# A nanobody against a Rieske domain-containing protein from Aspergillaceae

The nanobody covered a patch of strands and adjoining loops on a Rieske domain-containing protein from Aspergillaceae, where aromatic and aliphatic side chains lay among charged ones. None of these binders was made or assayed, so all structures and binding effects are predictions.

Target: MGVQAEEWHFVGLESSFPDISQDEKGCRVLPGCKTLGIPKPTQPDKPKTNRVSNLDEQVLVFKYKGSVHAVDNRCPHSAFPLKQGTIIDVEDFGPGIKCFRHGWSFDLTTGKADRGHHLKLNLWDIELRDPLISSDESVAGDDKEVWVKRQ

Starting nanobody: QVQLVESGGGLVQPGGSLRLSCAASGFTIRYMIMAWFRQAPGKEREGVSWLLVRLDETTYVDSVKDRFTISRHNANNTVYLQMNMLKPEDTAIYYCAAIDVAADPYNEEDYQYWGQGTQVTVSS

Numbering runs sequentially along each chain, without an antibody scheme. Substitutions were always in the nanobody, and each trial was built on and compared with the parent, the best design so far.

Initially, CDR1 Arg30 lay against target Leu132. Its neighbour Tyr31 packed on target Phe10, Leu13 and Glu145, hydrogen-bonding to Glu145 and the Leu132 backbone. CDR2 Arg54 rested on target Phe10, Leu132 and Trp147 and formed a salt bridge with Glu145, while nanobody Leu55 also met Trp147. From CDR3, Val101 contacted target Phe10 and Val11, and Asp100 and Ala102 reached target Lys34.

## Trial 1: Arg30Asn/Asp104Ser/Asn107Phe

Arg30Asn/Asp104Ser/Asn107Phe was inferior by the score. In the parent, Arg30 had packed on target Leu132, Asp104 had grazed target Arg51 and Asn107 had lacked a steady partner. The variant could not be placed reliably, and the cause remained unresolved.

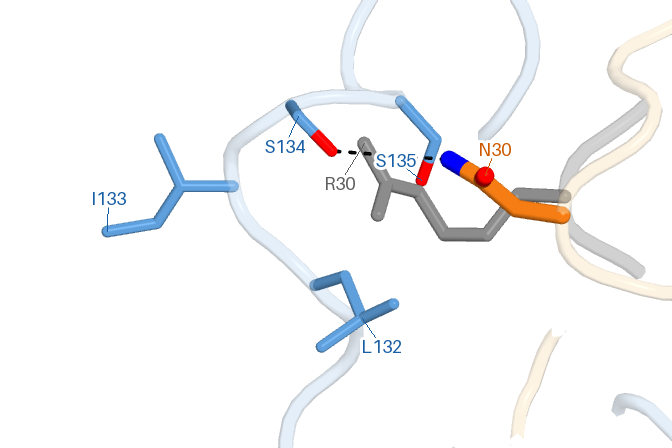
Arg30Asn near target Leu132, Ile133 and Ser134, with the old side chain gray, the new one orange and target residues blue. Here and below, any dashes link polar atoms that lie close in one sampled model; some don't hold up in repeat predictions, and the text doesn't count them.

## Trial 2: Tyr31Val/Asp104Thr/Asn107Asp

Tyr31Val/Asp104Thr/Asn107Asp was far less likely to bind, by the model, and had no dependable pose. Valine lacks the ring and hydroxyl that Tyr31 offered to target Phe10, Leu13 and Glu145. That made it the likeliest cause, although the other substitutions were not excluded.

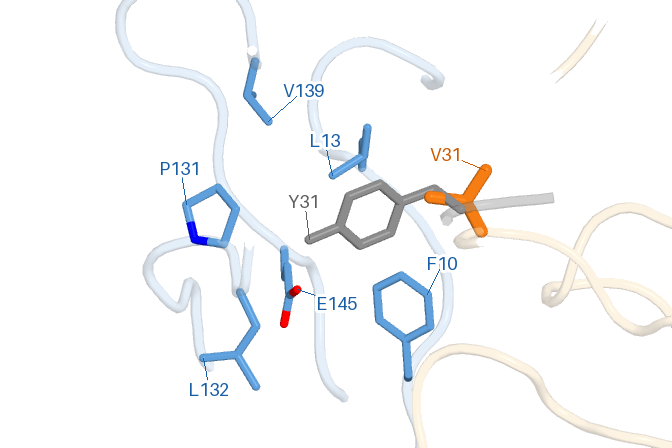
Tyr31Val beside target Phe10, Leu13, Leu132 and Glu145.

## Trial 3: Leu52Asn

Leu52Asn was roughly equivalent by the score. Neither side chain at this CDR2 position engaged the target consistently, and the parent was retained.

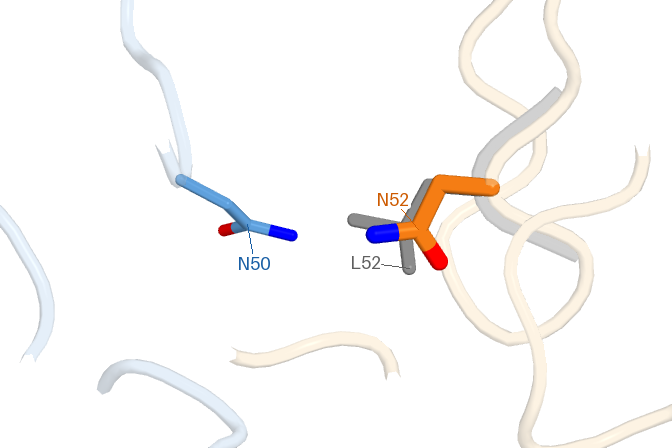
Leu52Asn with target Asn50.

## Trial 4: Leu52Asn/Ala103Tyr/Asp104Pro

Leu52Asn/Ala103Tyr/Asp104Pro was superior by the score and became the parent. Where Ala103 had made no steady contact, tyrosine packed on target Phe10, Leu36 and Lys48 and hydrogen-bonded to the Phe10 backbone, while its own backbone bonded to target Asn50. Pro104 only brushed Asn50, and Asn52 stayed uninvolved.

The pose shifted, and CDR3 left target Lys34. Nanobody Ala102 moved onto target Phe10 and Val11, and Val101 traded Phe10 for Asn50. The tyrosine seemed the main contributor, but this trial did not isolate it.

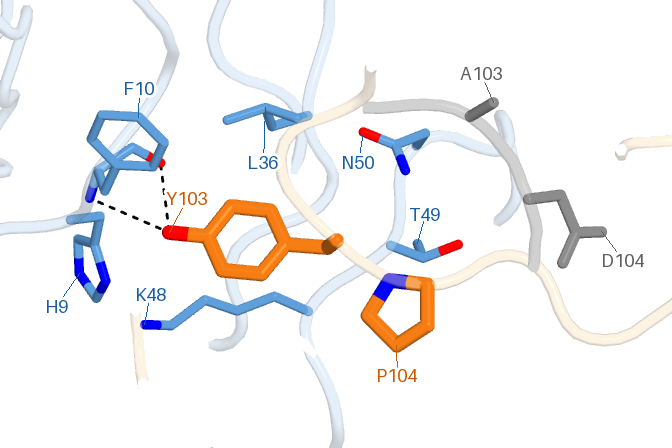
Ala103Tyr and Asp104Pro near target Phe10, Leu36, Lys48 and Asn50, with the old binder laid onto the new pose.

## Trial 5: Tyr103Ala

Reverting with Tyr103Ala gave a design far inferior by the score. Without the ring against target Phe10, Leu36 and Lys48, no convincing placement emerged. The new parent evidently depended on this tyrosine.

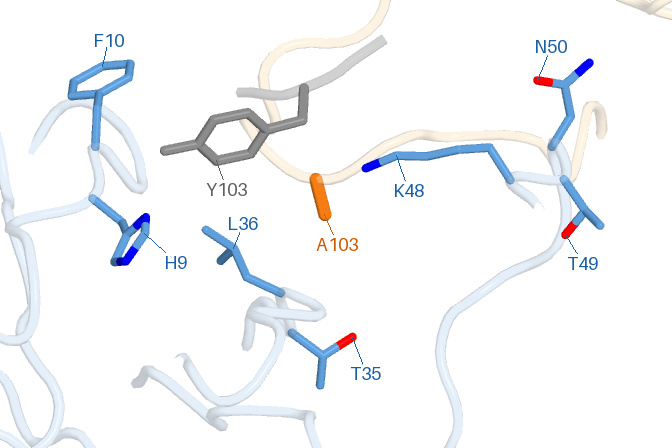
Tyr103Ala among target Phe10, Leu36, Lys48 and Asn50.

## Trial 6: Ala102Asn

By the model, Ala102Asn made binding much less likely. The alanine had sat against target Phe10 and Val11, and the variant's pose was uncertain. A larger, polar amide probably fitted poorly on that nonpolar spot.

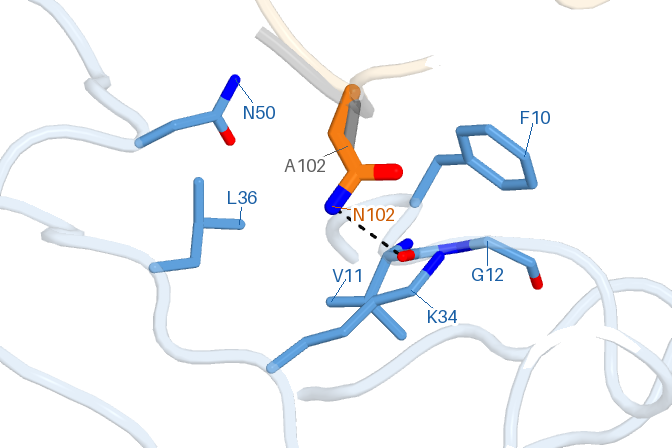
Ala102Asn beside target Phe10 and Val11.

## Trial 7: Arg30Val/Arg54Tyr/Tyr103Gly

Arg30Val/Arg54Tyr/Tyr103Gly was greatly inferior by the score, with no reliable pose. It removed the arginines that had contacted target Leu132, including the one paired with Glu145, as well as the CDR3 tyrosine ring. Losing that ring might have sufficed, so little could be learned about either arginine.

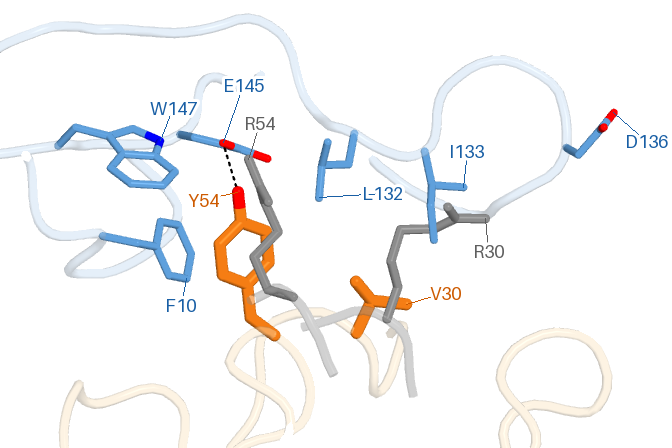
Arg54Tyr and Arg30Val near target Phe10, Leu132, Glu145 and Trp147.

## Trial 8: Thr28Asn/Leu55Val

With Thr28Asn/Leu55Val, the nanobody was far less likely to bind, by the model. Position 28 had no steady contact either way. Leu55 had lightly touched target Phe10 and Trp147, which the shorter valine no longer did. Nanobody Ala102 gained target Leu36, but Tyr103 lost its packing and hydrogen bond with Phe10, and Arg30 its packing on Leu132. The leucine may have steadied the pose, though it was not changed alone.

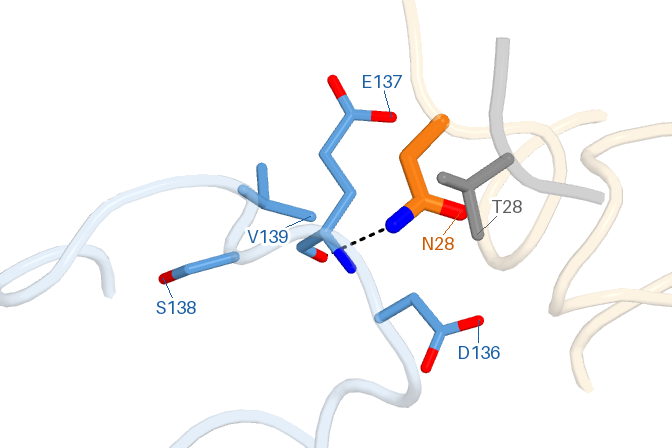
Thr28Asn near target Asp136, Glu137, Ser138 and Val139.

## Trial 9: Arg54Ser/Ala102Arg/Pro104Ser

The score rated Arg54Ser/Ala102Arg/Pro104Ser far inferior, and its placement was unreliable. Ser54 could not replace the salt bridge to target Glu145, while Arg102 brought bulk and charge to the site facing target Phe10 and Val11. Either might explain the result, and losing the proline could have contributed.

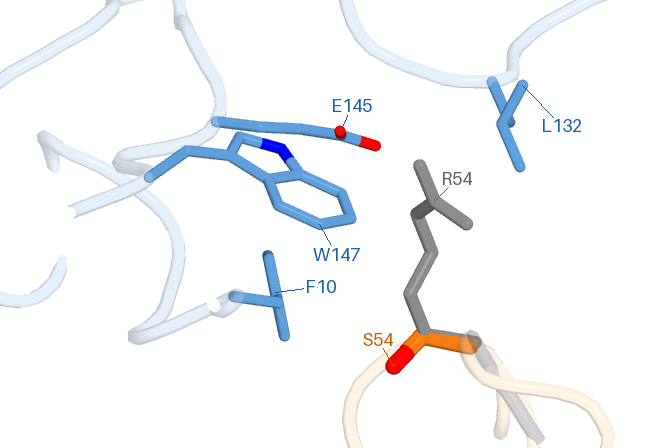
Arg54Ser near target Phe10, Leu132, Glu145 and Trp147, with the variant laid onto the earlier design's pose.

## Trial 10: Tyr31Phe

Tyr31Phe was much less likely to bind, by the model, and yielded no trustworthy pose. Only a hydroxyl was removed, suggesting that the tyrosine's hydrogen bonding at target Glu145 and the Leu132 backbone was needed alongside its ring.

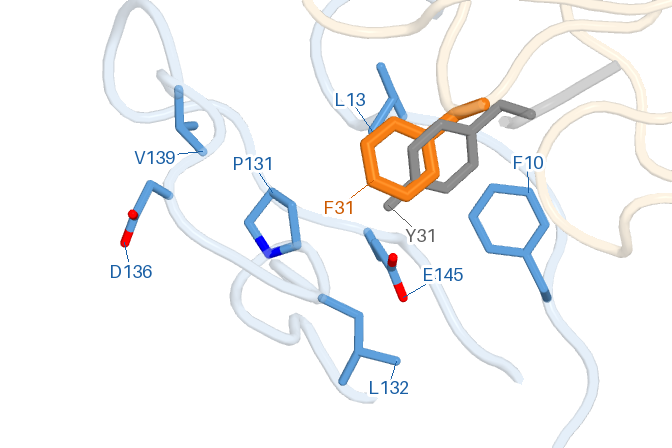
Tyr31Phe among target Phe10, Leu13, Leu132 and Glu145.

## Trial 11: Arg30Leu

Arg30Leu was more likely to bind, by the model, and was carried forward. Leucine gave up the arginine's hydrogen bond to the target Leu132 backbone but packed on Leu132 and Ser134, and nanobody Tyr31 gained packing on Leu132. A nonpolar side chain apparently suited this largely hydrophobic stretch of loop.

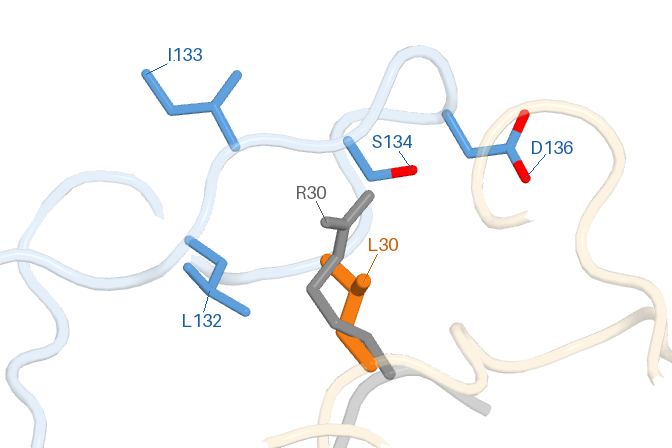
Arg30Leu beside target Leu132, Ile133 and Ser134.

## Trial 12: Leu55Ser

Leu55Ser proved far inferior by the score. The light contact with target Phe10 and Trp147 disappeared, as did the packing of nanobody Arg54 on target Glu145 and of Tyr103 on Phe10. As with valine, a smaller side chain seemed to leave other contacts less well supported.

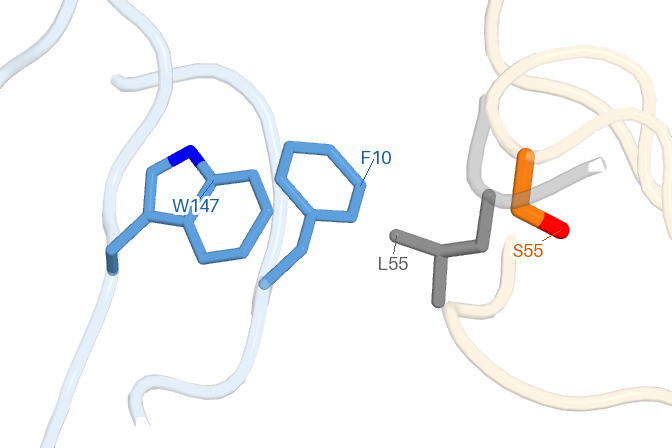
Leu55Ser with target Phe10 and Trp147.

## Trial 13: Tyr103His

By the model, Tyr103His was far less likely to bind. Histidine kept none of the tyrosine's contacts, and the pose shifted: nanobody Leu30 exchanged target Ser134 for Ile133, and Val101 exchanged Asn50 for Phe10. The smaller, more polar ring presumably could not both cover target Leu36 and reach the Phe10 backbone.

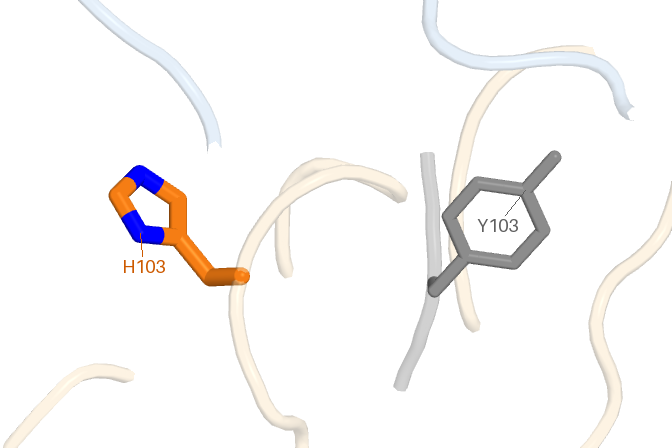
Tyr103His, with the old binder laid onto the new pose and no target residue near enough to draw.

## Trial 14: Tyr31Trp

Tyr31Trp was inferior by a wide margin on the score, without a credible pose. The tyrosine had nestled among target Phe10, Leu13, Pro131, Leu132, Val139 and Glu145. An indole was probably too bulky there and, like phenylalanine, lacked the hydroxyl.

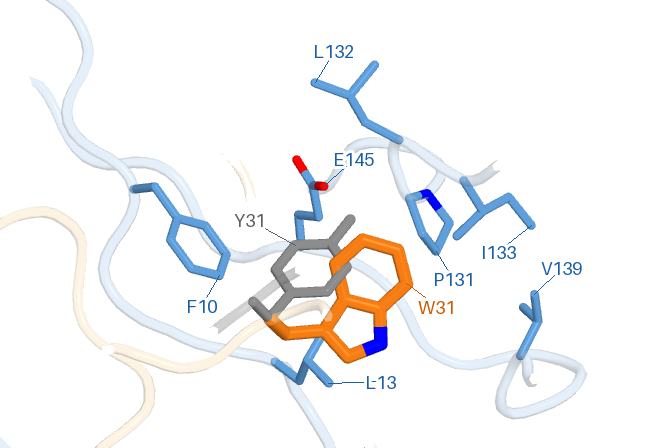
Tyr31Trp among target Phe10, Leu13, Pro131, Val139 and Glu145.

## Trial 15: Asp100Glu/Asp110Glu

Asp100Glu/Asp110Glu, which lengthened both CDR3 acids, was superior by the score and became the parent. Glu100 just reached target Leu13, whereas Glu110 lost the aspartate's salt bridge to target Arg51. Nanobody Leu30 also lost its packing on target Ser134, and Tyr103 its packing on Phe10. These contacts did not explain the improvement.

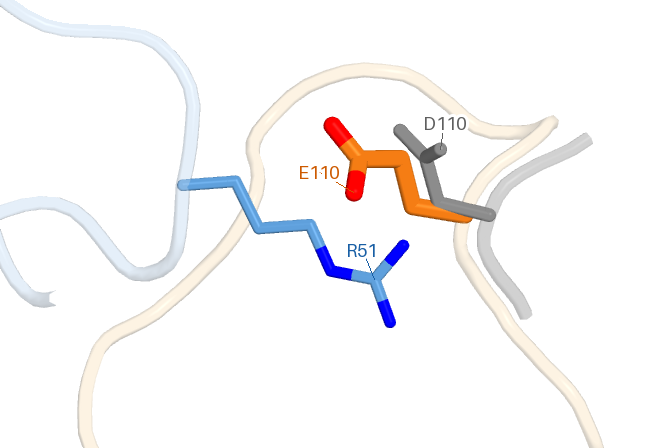
Asp110Glu with target Arg51.

## Trial 16: Tyr31Trp

On the new parent, Tyr31Trp was again far less likely to bind, by the model. No dependable pose replaced the one in which tyrosine had bonded to target Glu145 and the Leu132 backbone, so the CDR3 substitutions had not made this site more tolerant.

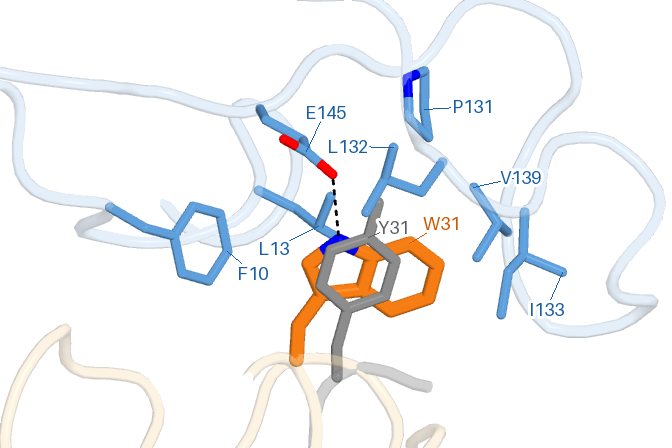
Tyr31Trp near target Phe10, Leu13, Leu132 and Glu145.

## Trial 17: Tyr103Ala/Pro104Asp/Asn107Asp

Tyr103Ala/Pro104Asp/Asn107Asp came out far inferior by the score. Tyrosine had packed on target Leu36, Lys48 and Thr49, whereas alanine only skimmed Asn50. Asp104 grazed target Val52, and Asp107 found no steady partner. In the shifted pose, nanobody Glu100 paired with target Lys34 and Val101 returned to Phe10, but Ala102 left Val11. This partial return to the starting arrangement probably reflected the missing ring.

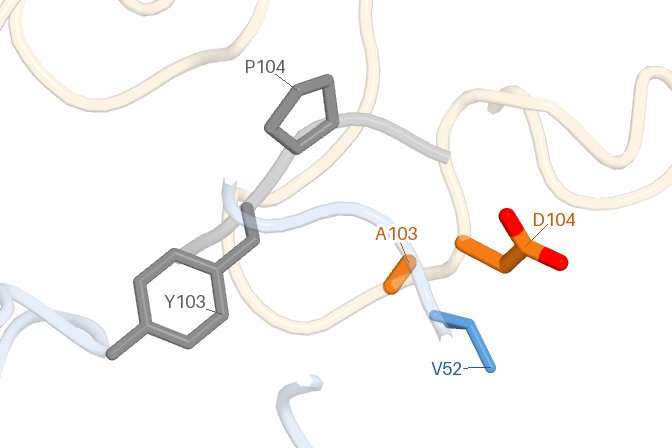
Tyr103Ala and Pro104Asp with target Val52, the old binder laid onto the new pose.

## Trial 18: Tyr103Gly

Tyr103Gly left the design much less likely to bind, by the model. Glycine kept only a faint contact with target Leu36. The pose moved, and nanobody Val101 and Ala102 lost their hold on target Asn50, suggesting that the tyrosine had positioned the surrounding loop.

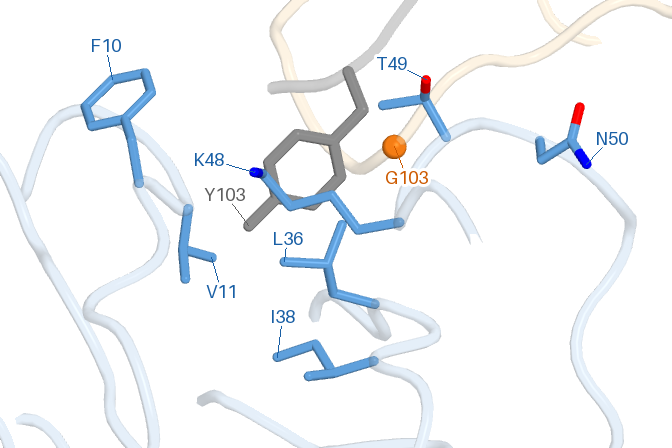
Tyr103Gly near target Phe10, Leu36, Lys48 and Asn50.

## The final design

The best design came from trial 15 and carried Arg30Leu/Leu52Asn/Asp100Glu/Ala103Tyr/Asp104Pro/Asp110Glu. It was far superior to the start by the score, with a confidently predicted interface.

Final nanobody: QVQLVESGGGLVQPGGSLRLSCAASGFTILYMIMAWFRQAPGKEREGVSWLNVRLDETTYVDSVKDRFTISRHNANNTVYLQMNMLKPEDTAIYYCAAIEVAYPPYNEEEYQYWGQGTQVTVSS

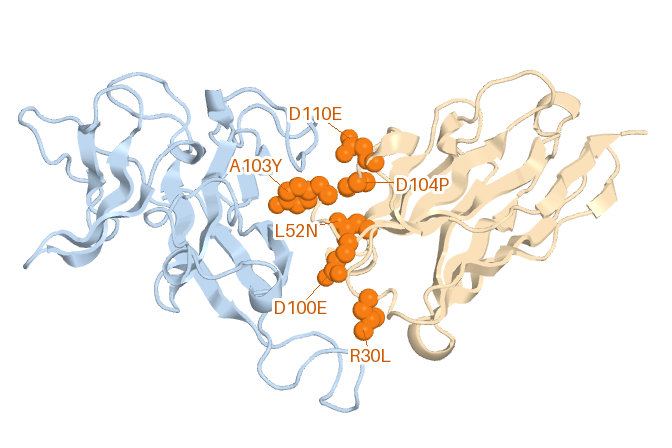
The final complex, with the target pale blue, the nanobody pale orange and side chains differing from the start as orange spheres.

## What the target wants

The predictions favored tyrosines at nanobody positions 31 and 103. Tyr31 packed among target Phe10, Leu13, Pro131 and Val139, hydrogen-bonding to Glu145 and the Leu132 backbone. Tyr103 covered target Leu36, Lys48 and Thr49 and bonded to the Phe10 backbone.

Around them, the model preferred leucine at nanobody position 30, finally against target Ile133, and a small alanine at 102 against target Phe10 and Val11. The nanobody backbone at 102 and 103 bonded to target Asn50, on which Val101 packed. Leu55 mattered despite its light contact. Arg54 suited the site, with a charge for target Glu145 and a long chain for Phe10, Leu132 and Trp147, although it was never changed alone. The glutamates at 100 and 110 were favored only as a pair, for unclear reasons.

The predictions argued against replacing either tyrosine, even with another aromatic residue, shrinking Leu55, or putting a larger polar side chain at nanobody position 102.